The target is the Arp2/3 complex 41 kDa subunit from the grass family, shown with this sequence: DHFSLSVIAFCPNTTEVHIYKFFTDKWEKLHVLAKHDQIVSGIDWSRSSNKIVTVSHDRNSYVWTQEGQDWVPTLVILKLNRAALCVHWSPKENKFAVGSGAKSVSICYYEQENNWWISKVIRKKHESSVTSVAWHPNNIHLATTSTDGKCRVFSTIIKGVDTRGPQAGASVDWKFGEVFA

The starting design is a 73-residue minibinder: GIDIETELGNFKIRIWTDDDDDGEVGIYSAPNIVYVTIGDDFDLLVEVKDDKPTVRVLDKKNKYKVEVTKKKQ

Predicted structure:
Amino acid sequence: DHFSLSVIAFCPNTTEVHIYKFFTDKWEKLHVLAKHDQIVSGIDWSRSSNKIVTVSHDRNSYVWTQEGQDWVPTLVILKLNRAALCVHWSPKENKFAVGSGAKSVSICYYEQENNWWISKVIRKKHESSVTSVAWHPNNIHLATTSTDGKCRVFSTIIKGVDTRGPQAGASVDWKFGEVFA
Amino acid sequence: GIDIETELGNFKIRIWTDDDDDGEVGIYSAPNIVYVTIGDDFDLLVEVKDDKPTVRVLDKKNKYKVEVTKKKQ
Repeated sequence: DHFSLSVIAFCPNTTEVHIYKFFTDKWEKLHVLAKHDQIVSGIDWSRSSNKIVTVSHDRNSYVWTQEGQDWVPTLVILKLNRAALCVHWSPKENKFAVGSGAKSVSICYYEQENNWWISKVIRKKHESSVTSVAWHPNNIHLATTSTDGKCRVFSTIIKGVDTRGPQAGASVDWKFGEVFA
Repeated sequence: GIDIETELGNFKIRIWTDDDDDGEVGIYSAPNIVYVTIGDDFDLLVEVKDDKPTVRVLDKKNKYKVEVTKKKQ
């Protein structure tokens, strides 16, 4: 009576995210996440906190949390005037990064006092759309790629959320939006 | 200083300060939500559900005043 479980979420060029569960011999549709007004362009499912983040051409994000049988969306305003193109949770899952057609990267974090998501934007560092983002395991540095032909590395440090960088032999604290490459 | 008025549903939203301020103002909307930013130091979210507003604010310098009032008919 052992069986394998796997669950996937995908969005085949629609405004909806579909969640399927694989039993040993078939896929069953469990949920539809329907909130975005335009094509969903990015999905990431956090491994430990069981949250899904979605981003869309509607320039917004939702963080979805599971409450009983339902997935409940929380809107995150990305502060974008163009489509969001990609999204990834940070390794600690307390932040996520969004690349956009606005030539910018939104770093979204949870503000504990008021229980909401706030975005800080790294602007004017790429000359074209940011199409991929990848986190360093230290939960601070983020690599980005753009159609401008460049890869860059930014600090995403947020005061009150992240600890400062290493102190031994170092005299300079990292600052949000600082470019390293 | 800055003095911003915007609207959401049956509500007017006003944000202002008497202090000098040259922060960039952003106003973002979604259904039943208005989000206002000023520079990197002020974030305001107003959501209306069932004609009742919920207000969340982060004002790092404690320098802005916020009013949310019902429109008169």

The site is a patch of strands and loops on the target, where Leu75, Ile77, Trp116 and Ile118 offer nonpolar surface near the positively charged Lys79, Lys120 and Arg123. The binder faces it with strands 3 to 6 and nearby loops. All structures and effects on binding come from a model's assessment of the interface, not from measurement. Each candidate is compared with the template, the best design so far.

What does K60E do in a binder loop? Computed binding goes up, and this becomes the template. Lys60 sits near the target's like-charged Lys120, whereas glutamate just grazes target Tyr109. Relief of repulsion is the likely reason.

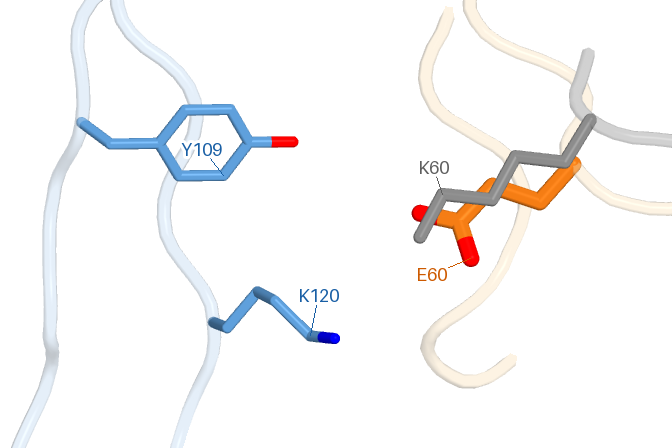
K60E with target Tyr109 and Lys120; close-ups show the old side chain in gray, the new in orange and target residues in blue. Each close-up shows one of several predicted models, with close polar atoms joined by dashes; only those that persist from model to model count as bonds in the text.

How does the loop substitution D40N fare? It is predicted to be beneficial and is kept. Aspartate forms a salt bridge with the target's Arg123; asparagine instead lies against Lys120 and hydrogen-bonds to the Val121 backbone. Binder Glu24 takes over the bridge, so the neutral amide seems to add a backbone bond without sacrificing the charge pair.

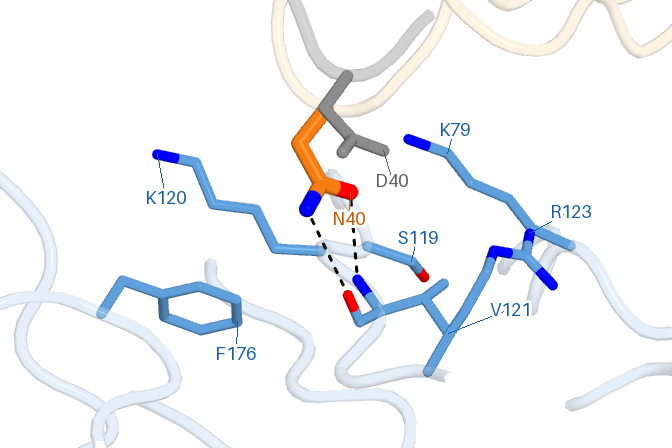
D40N with target Lys120, Val121 and Arg123.

What about E24L, also in a loop? Predicted affinity is about the same, and the template stays. Leucine rests against the target's Arg123, and this contact may compensate for the lost salt bridge.

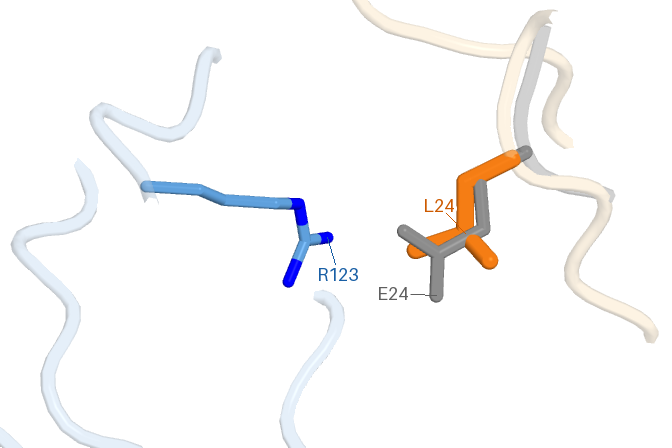
E24L with target Arg123.

Does Y28F on strand 3 matter? It is predicted to be neutral and is not kept. Tyrosine touches the target's Ile77 and Lys79, phenylalanine only Ile77, suggesting that the hydroxyl contributes little.

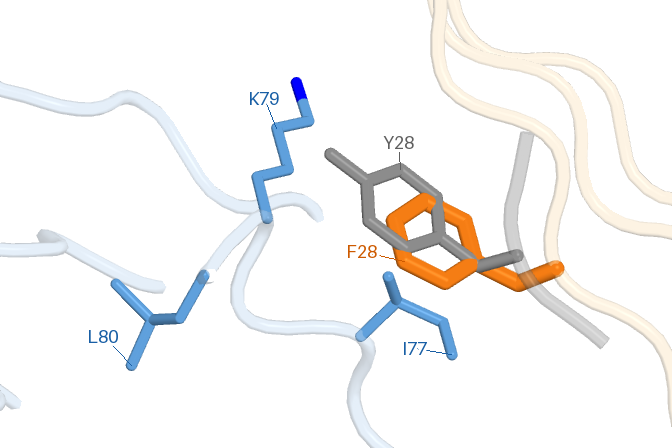
Y28F with target Ile77, Lys79 and Leu80.

What happens when Y28M is paired with N40D? The pair is expected to hurt and is dropped. Methionine reaches the target's Ile77 but not Lys79, and aspartate loses the Val121 backbone bond. Salt bridges from binder Glu24 to Arg123 and from binder Glu60 to Lys120, both present in the template, vanish. Undoing D40N could explain this without implicating methionine.

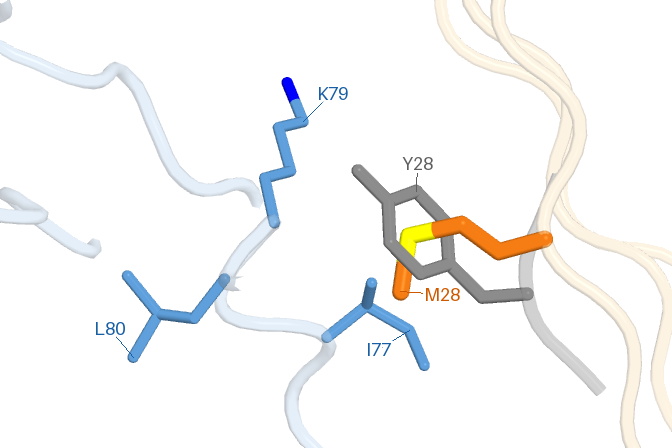
Y28M with target Ile77, Lys79 and Leu80.

How do A30H on strand 3 and R56K on strand 6 fare? Predicted affinity is higher, and both enter the template. Histidine leans on the target's Leu75, which alanine hardly reaches. Lysine keeps arginine's contacts with target Asn114 and Trp116 but loses a bond to the Asn115 backbone. Better coverage of Leu75 is plausible, though neither substitution is isolated.

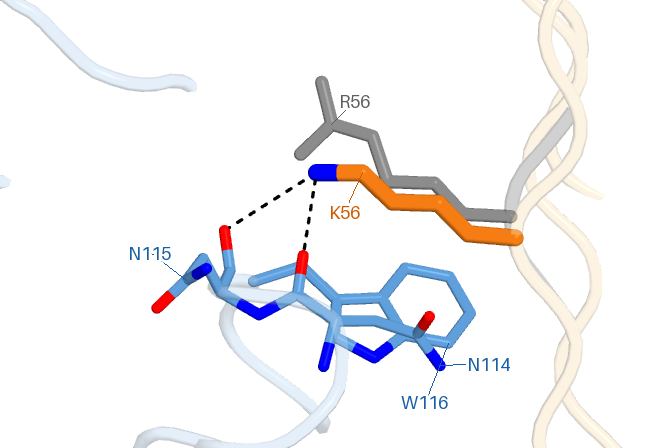
R56K with target Asn114, Asn115 and Trp116.

What follows from Y28R with E60R? Computed binding goes down sharply, so neither is kept. Arg28 hydrogen-bonds to the target's Asn60 and Leu80 backbone but approaches its positive Arg59. Binder Arg60 trades the Lys120 salt bridge for a hydrogen bond to target Tyr109. Added positive charge probably outweighs the new bonds.

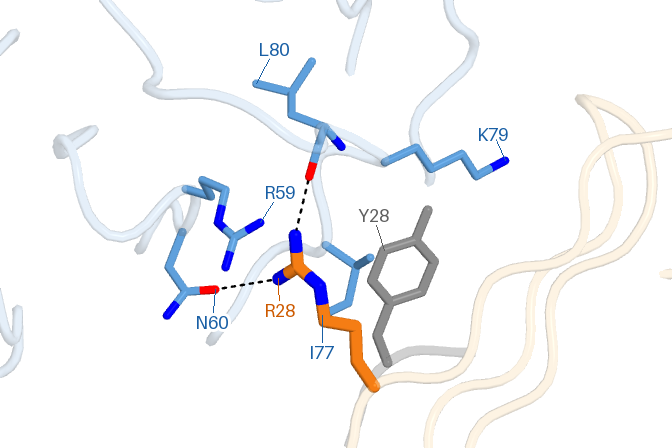
Y28R with target Arg59, Asn60, Ile77, Lys79 and Leu80.

And H30T with N40D? This candidate is predicted to be deleterious and is set aside. Threonine loses hold of the target's Leu75. Aspartate gives up the Val121 backbone bond and pairs with Arg123 in place of binder Glu24. Either change could be responsible.

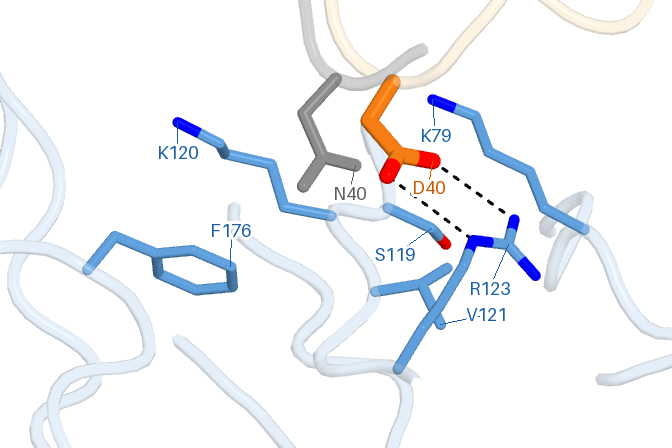
N40D with target Lys120, Val121 and Arg123.

What is the effect of D43H on strand 5? Computed binding holds level, and the template stands. Histidine retains contact with the target's Trp116 and Ile118 but loses the salt bridge to Lys79. Binder Tyr35 gains contact with Lys79 and a bond to the target's Ser119 backbone, perhaps compensating.

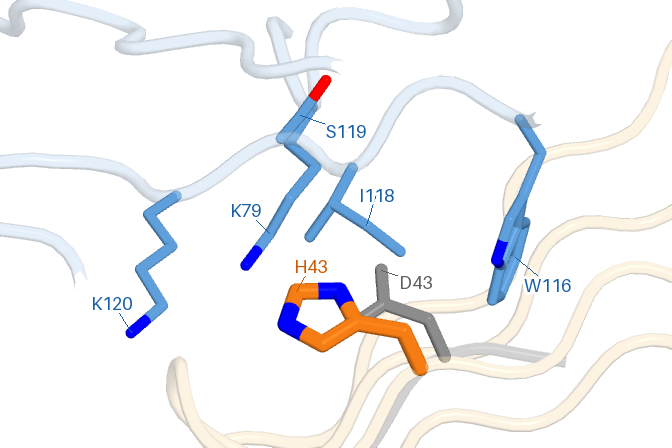
D43H with target Lys79, Trp116 and Ile118.

How does the binder respond to E24R with Y28K? Predicted affinity is far lower, and both are discarded. The model cannot place this candidate reliably, so its new contacts are unknown. Repulsion is a reasonable guess: positive side chains replace a partner of the target's Arg123 and a neighbor of its Lys79.

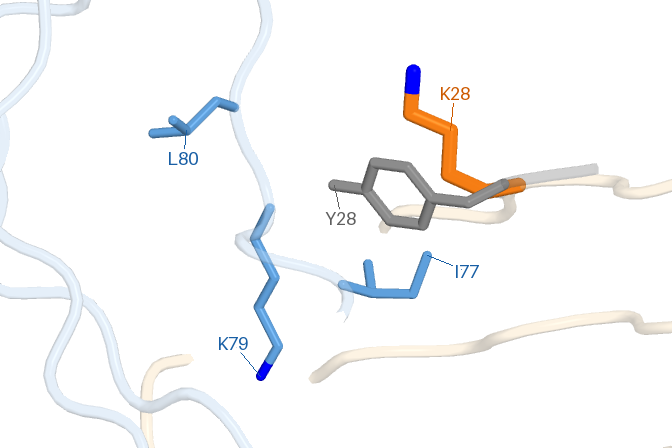
Y28K laid onto the earlier design's pose, with target Ile77, Lys79 and Leu80.

What does E60A do? It is expected to make little difference and is not adopted. Alanine gives up the salt bridge to the target's Lys120 and makes no lasting contact. This suggests that K60E helps mainly by removing a positive charge.

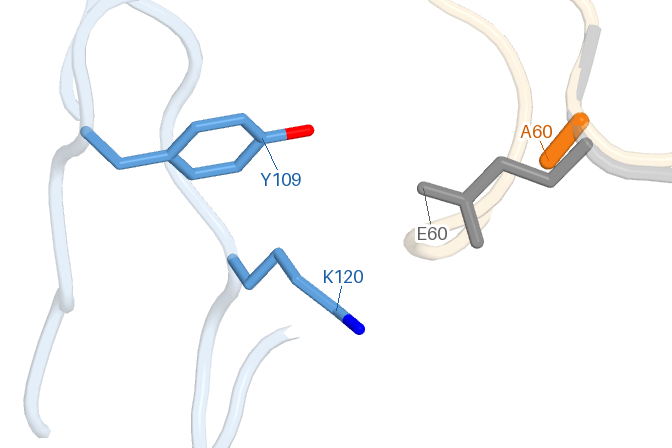
E60A with target Tyr109 and Lys120.

What about T37S on strand 4 with L44V on strand 5? The pair is expected to help and joins the template. Serine touches the target's Lys79 as threonine does, and valine, like leucine, only brushes Trp116. Binder His30 gains a hydrogen bond to target Asn60, while the backbone of binder Gly39 loses one to Lys79. These contacts do not clearly explain the gain.

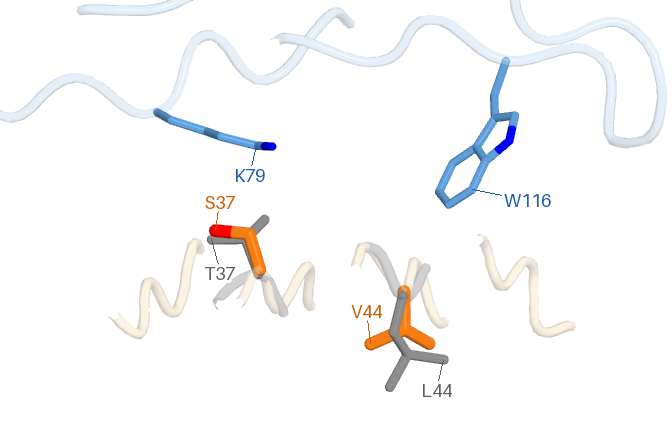
T37S and L44V with target Lys79 and Trp116.

How does N40R fare alongside V57I on strand 6? Together they are predicted to be strongly deleterious and are rejected. Isoleucine preserves valine's backbone bond to the target's Asn114. Arginine loses the Val121 backbone bond and only skims Lys120, Val121 and Phe176, while the salt bridges of binder Glu24 and Glu60 disappear. Positive charge near Lys120 is the likelier cause, though it is not isolated.

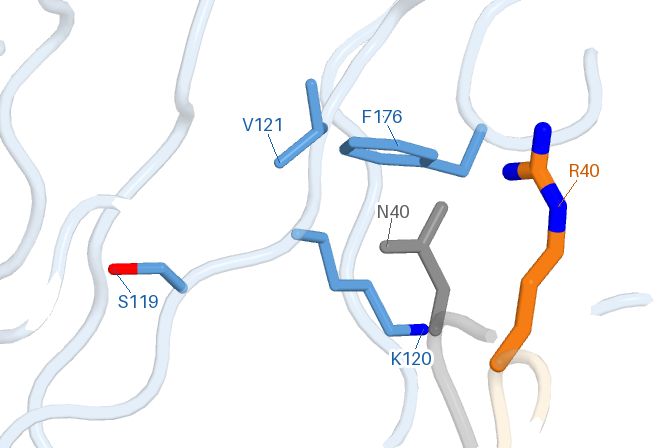
N40R with target Lys120, Val121 and Phe176.

Does L45Y on strand 5 change anything? Predicted affinity is essentially unchanged, so leucine stays. Both side chains lie against the target's Trp116, and the ring apparently adds nothing.

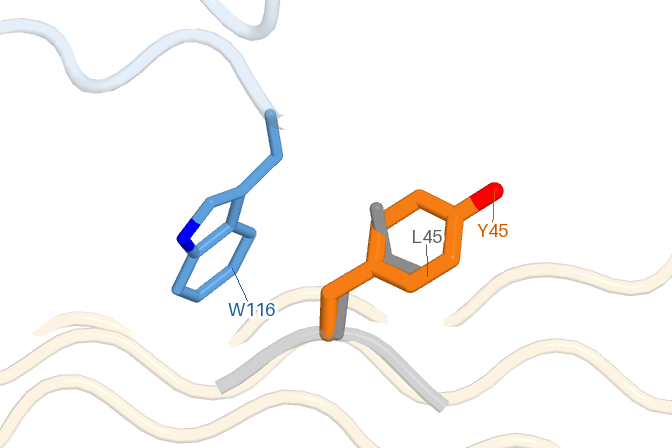
L45Y with target Trp116.

What if D43H comes with L58Q on strand 6? The pair is predicted to be neutral and is not carried forward. Histidine loses the target's Lys79 and Trp116 but keeps Ile118. Glutamine also keeps Ile118, exchanging target Glu111 for Trp116. New hydrogen bonds from binder Tyr35 and Ser37 may offset these losses and the loss of binder Val57's backbone bond.

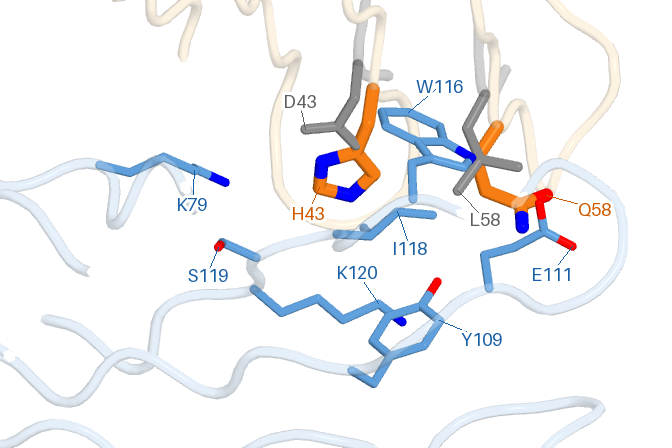
D43H and L58Q with target Lys79, Glu111, Trp116 and Ile118.

How does Y28F behave in the current template? Computed binding hardly moves, and tyrosine remains. Phenylalanine here touches both Ile77 and Lys79 of the target, again suggesting that the hydroxyl is dispensable.

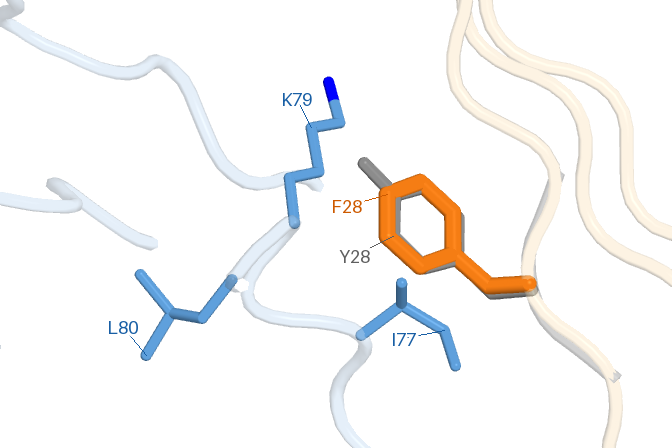
Y28F with target Ile77, Lys79 and Leu80.

What comes of I33V on strand 4 with K56R? Computed binding goes down, and the template is retained. Valine, like isoleucine, scarcely reaches the target's Leu75. Arginine keeps Trp116 and the Asn114 backbone bond, but loses the Asn115 bond that lysine makes in this template. Binder Val57's backbone bond and Glu24's salt bridge also go. Lysine may fit better here, but I33V could share the blame.

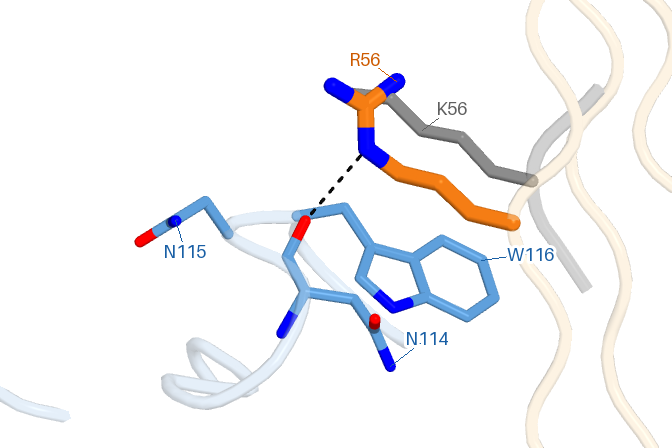
K56R with target Asn114, Asn115 and Trp116.

The best design combines A30H, T37S, D40N, L44V, R56K and K60E, with a confidently modelled interface and far higher predicted affinity than the start: GIDIETELGNFKIRIWTDDDDDGEVGIYSHPNIVYVSIGNDFDVLVEVKDDKPTVKVLDEKNKYKVEVTKKKQ

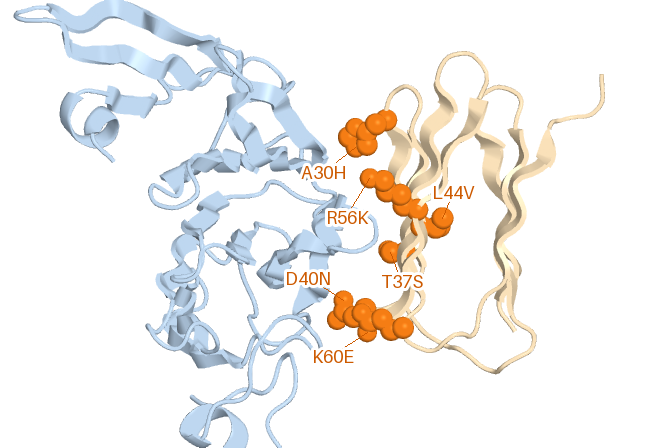
The whole final complex, with the target in pale blue, the binder in pale orange and side chains that differ from the start as orange spheres.

The predictions favor a binder that covers the target's nonpolar patch. Binder Tyr28 and Tyr35 cover Ile77, Tyr35 and Leu45 meet Trp116, and Leu58 meets Ile118. Phenylalanine serves equally at 28, as does tyrosine at 45. They also favor hydrogen bonds to the target's backbone, from binder Asn40 to Val121 and from Lys56 and the Val57 backbone around Asn114. Asparagine at 40 has direct support, while His30 against target Leu75, Ser37, Val44 and Lys56 are supported only in pairs.

Near the target's basic residues, the predictions favor acidic or neutral side chains. Binder Glu24, Asp43 and Glu60 pair with Arg123, Lys79 and Lys120, respectively, yet each can be replaced singly at little computed cost. The things to avoid are aspartate at binder position 40 and, above all, positive charge at 24, 28, 40 and 60, although only position 60 is tested for this on its own.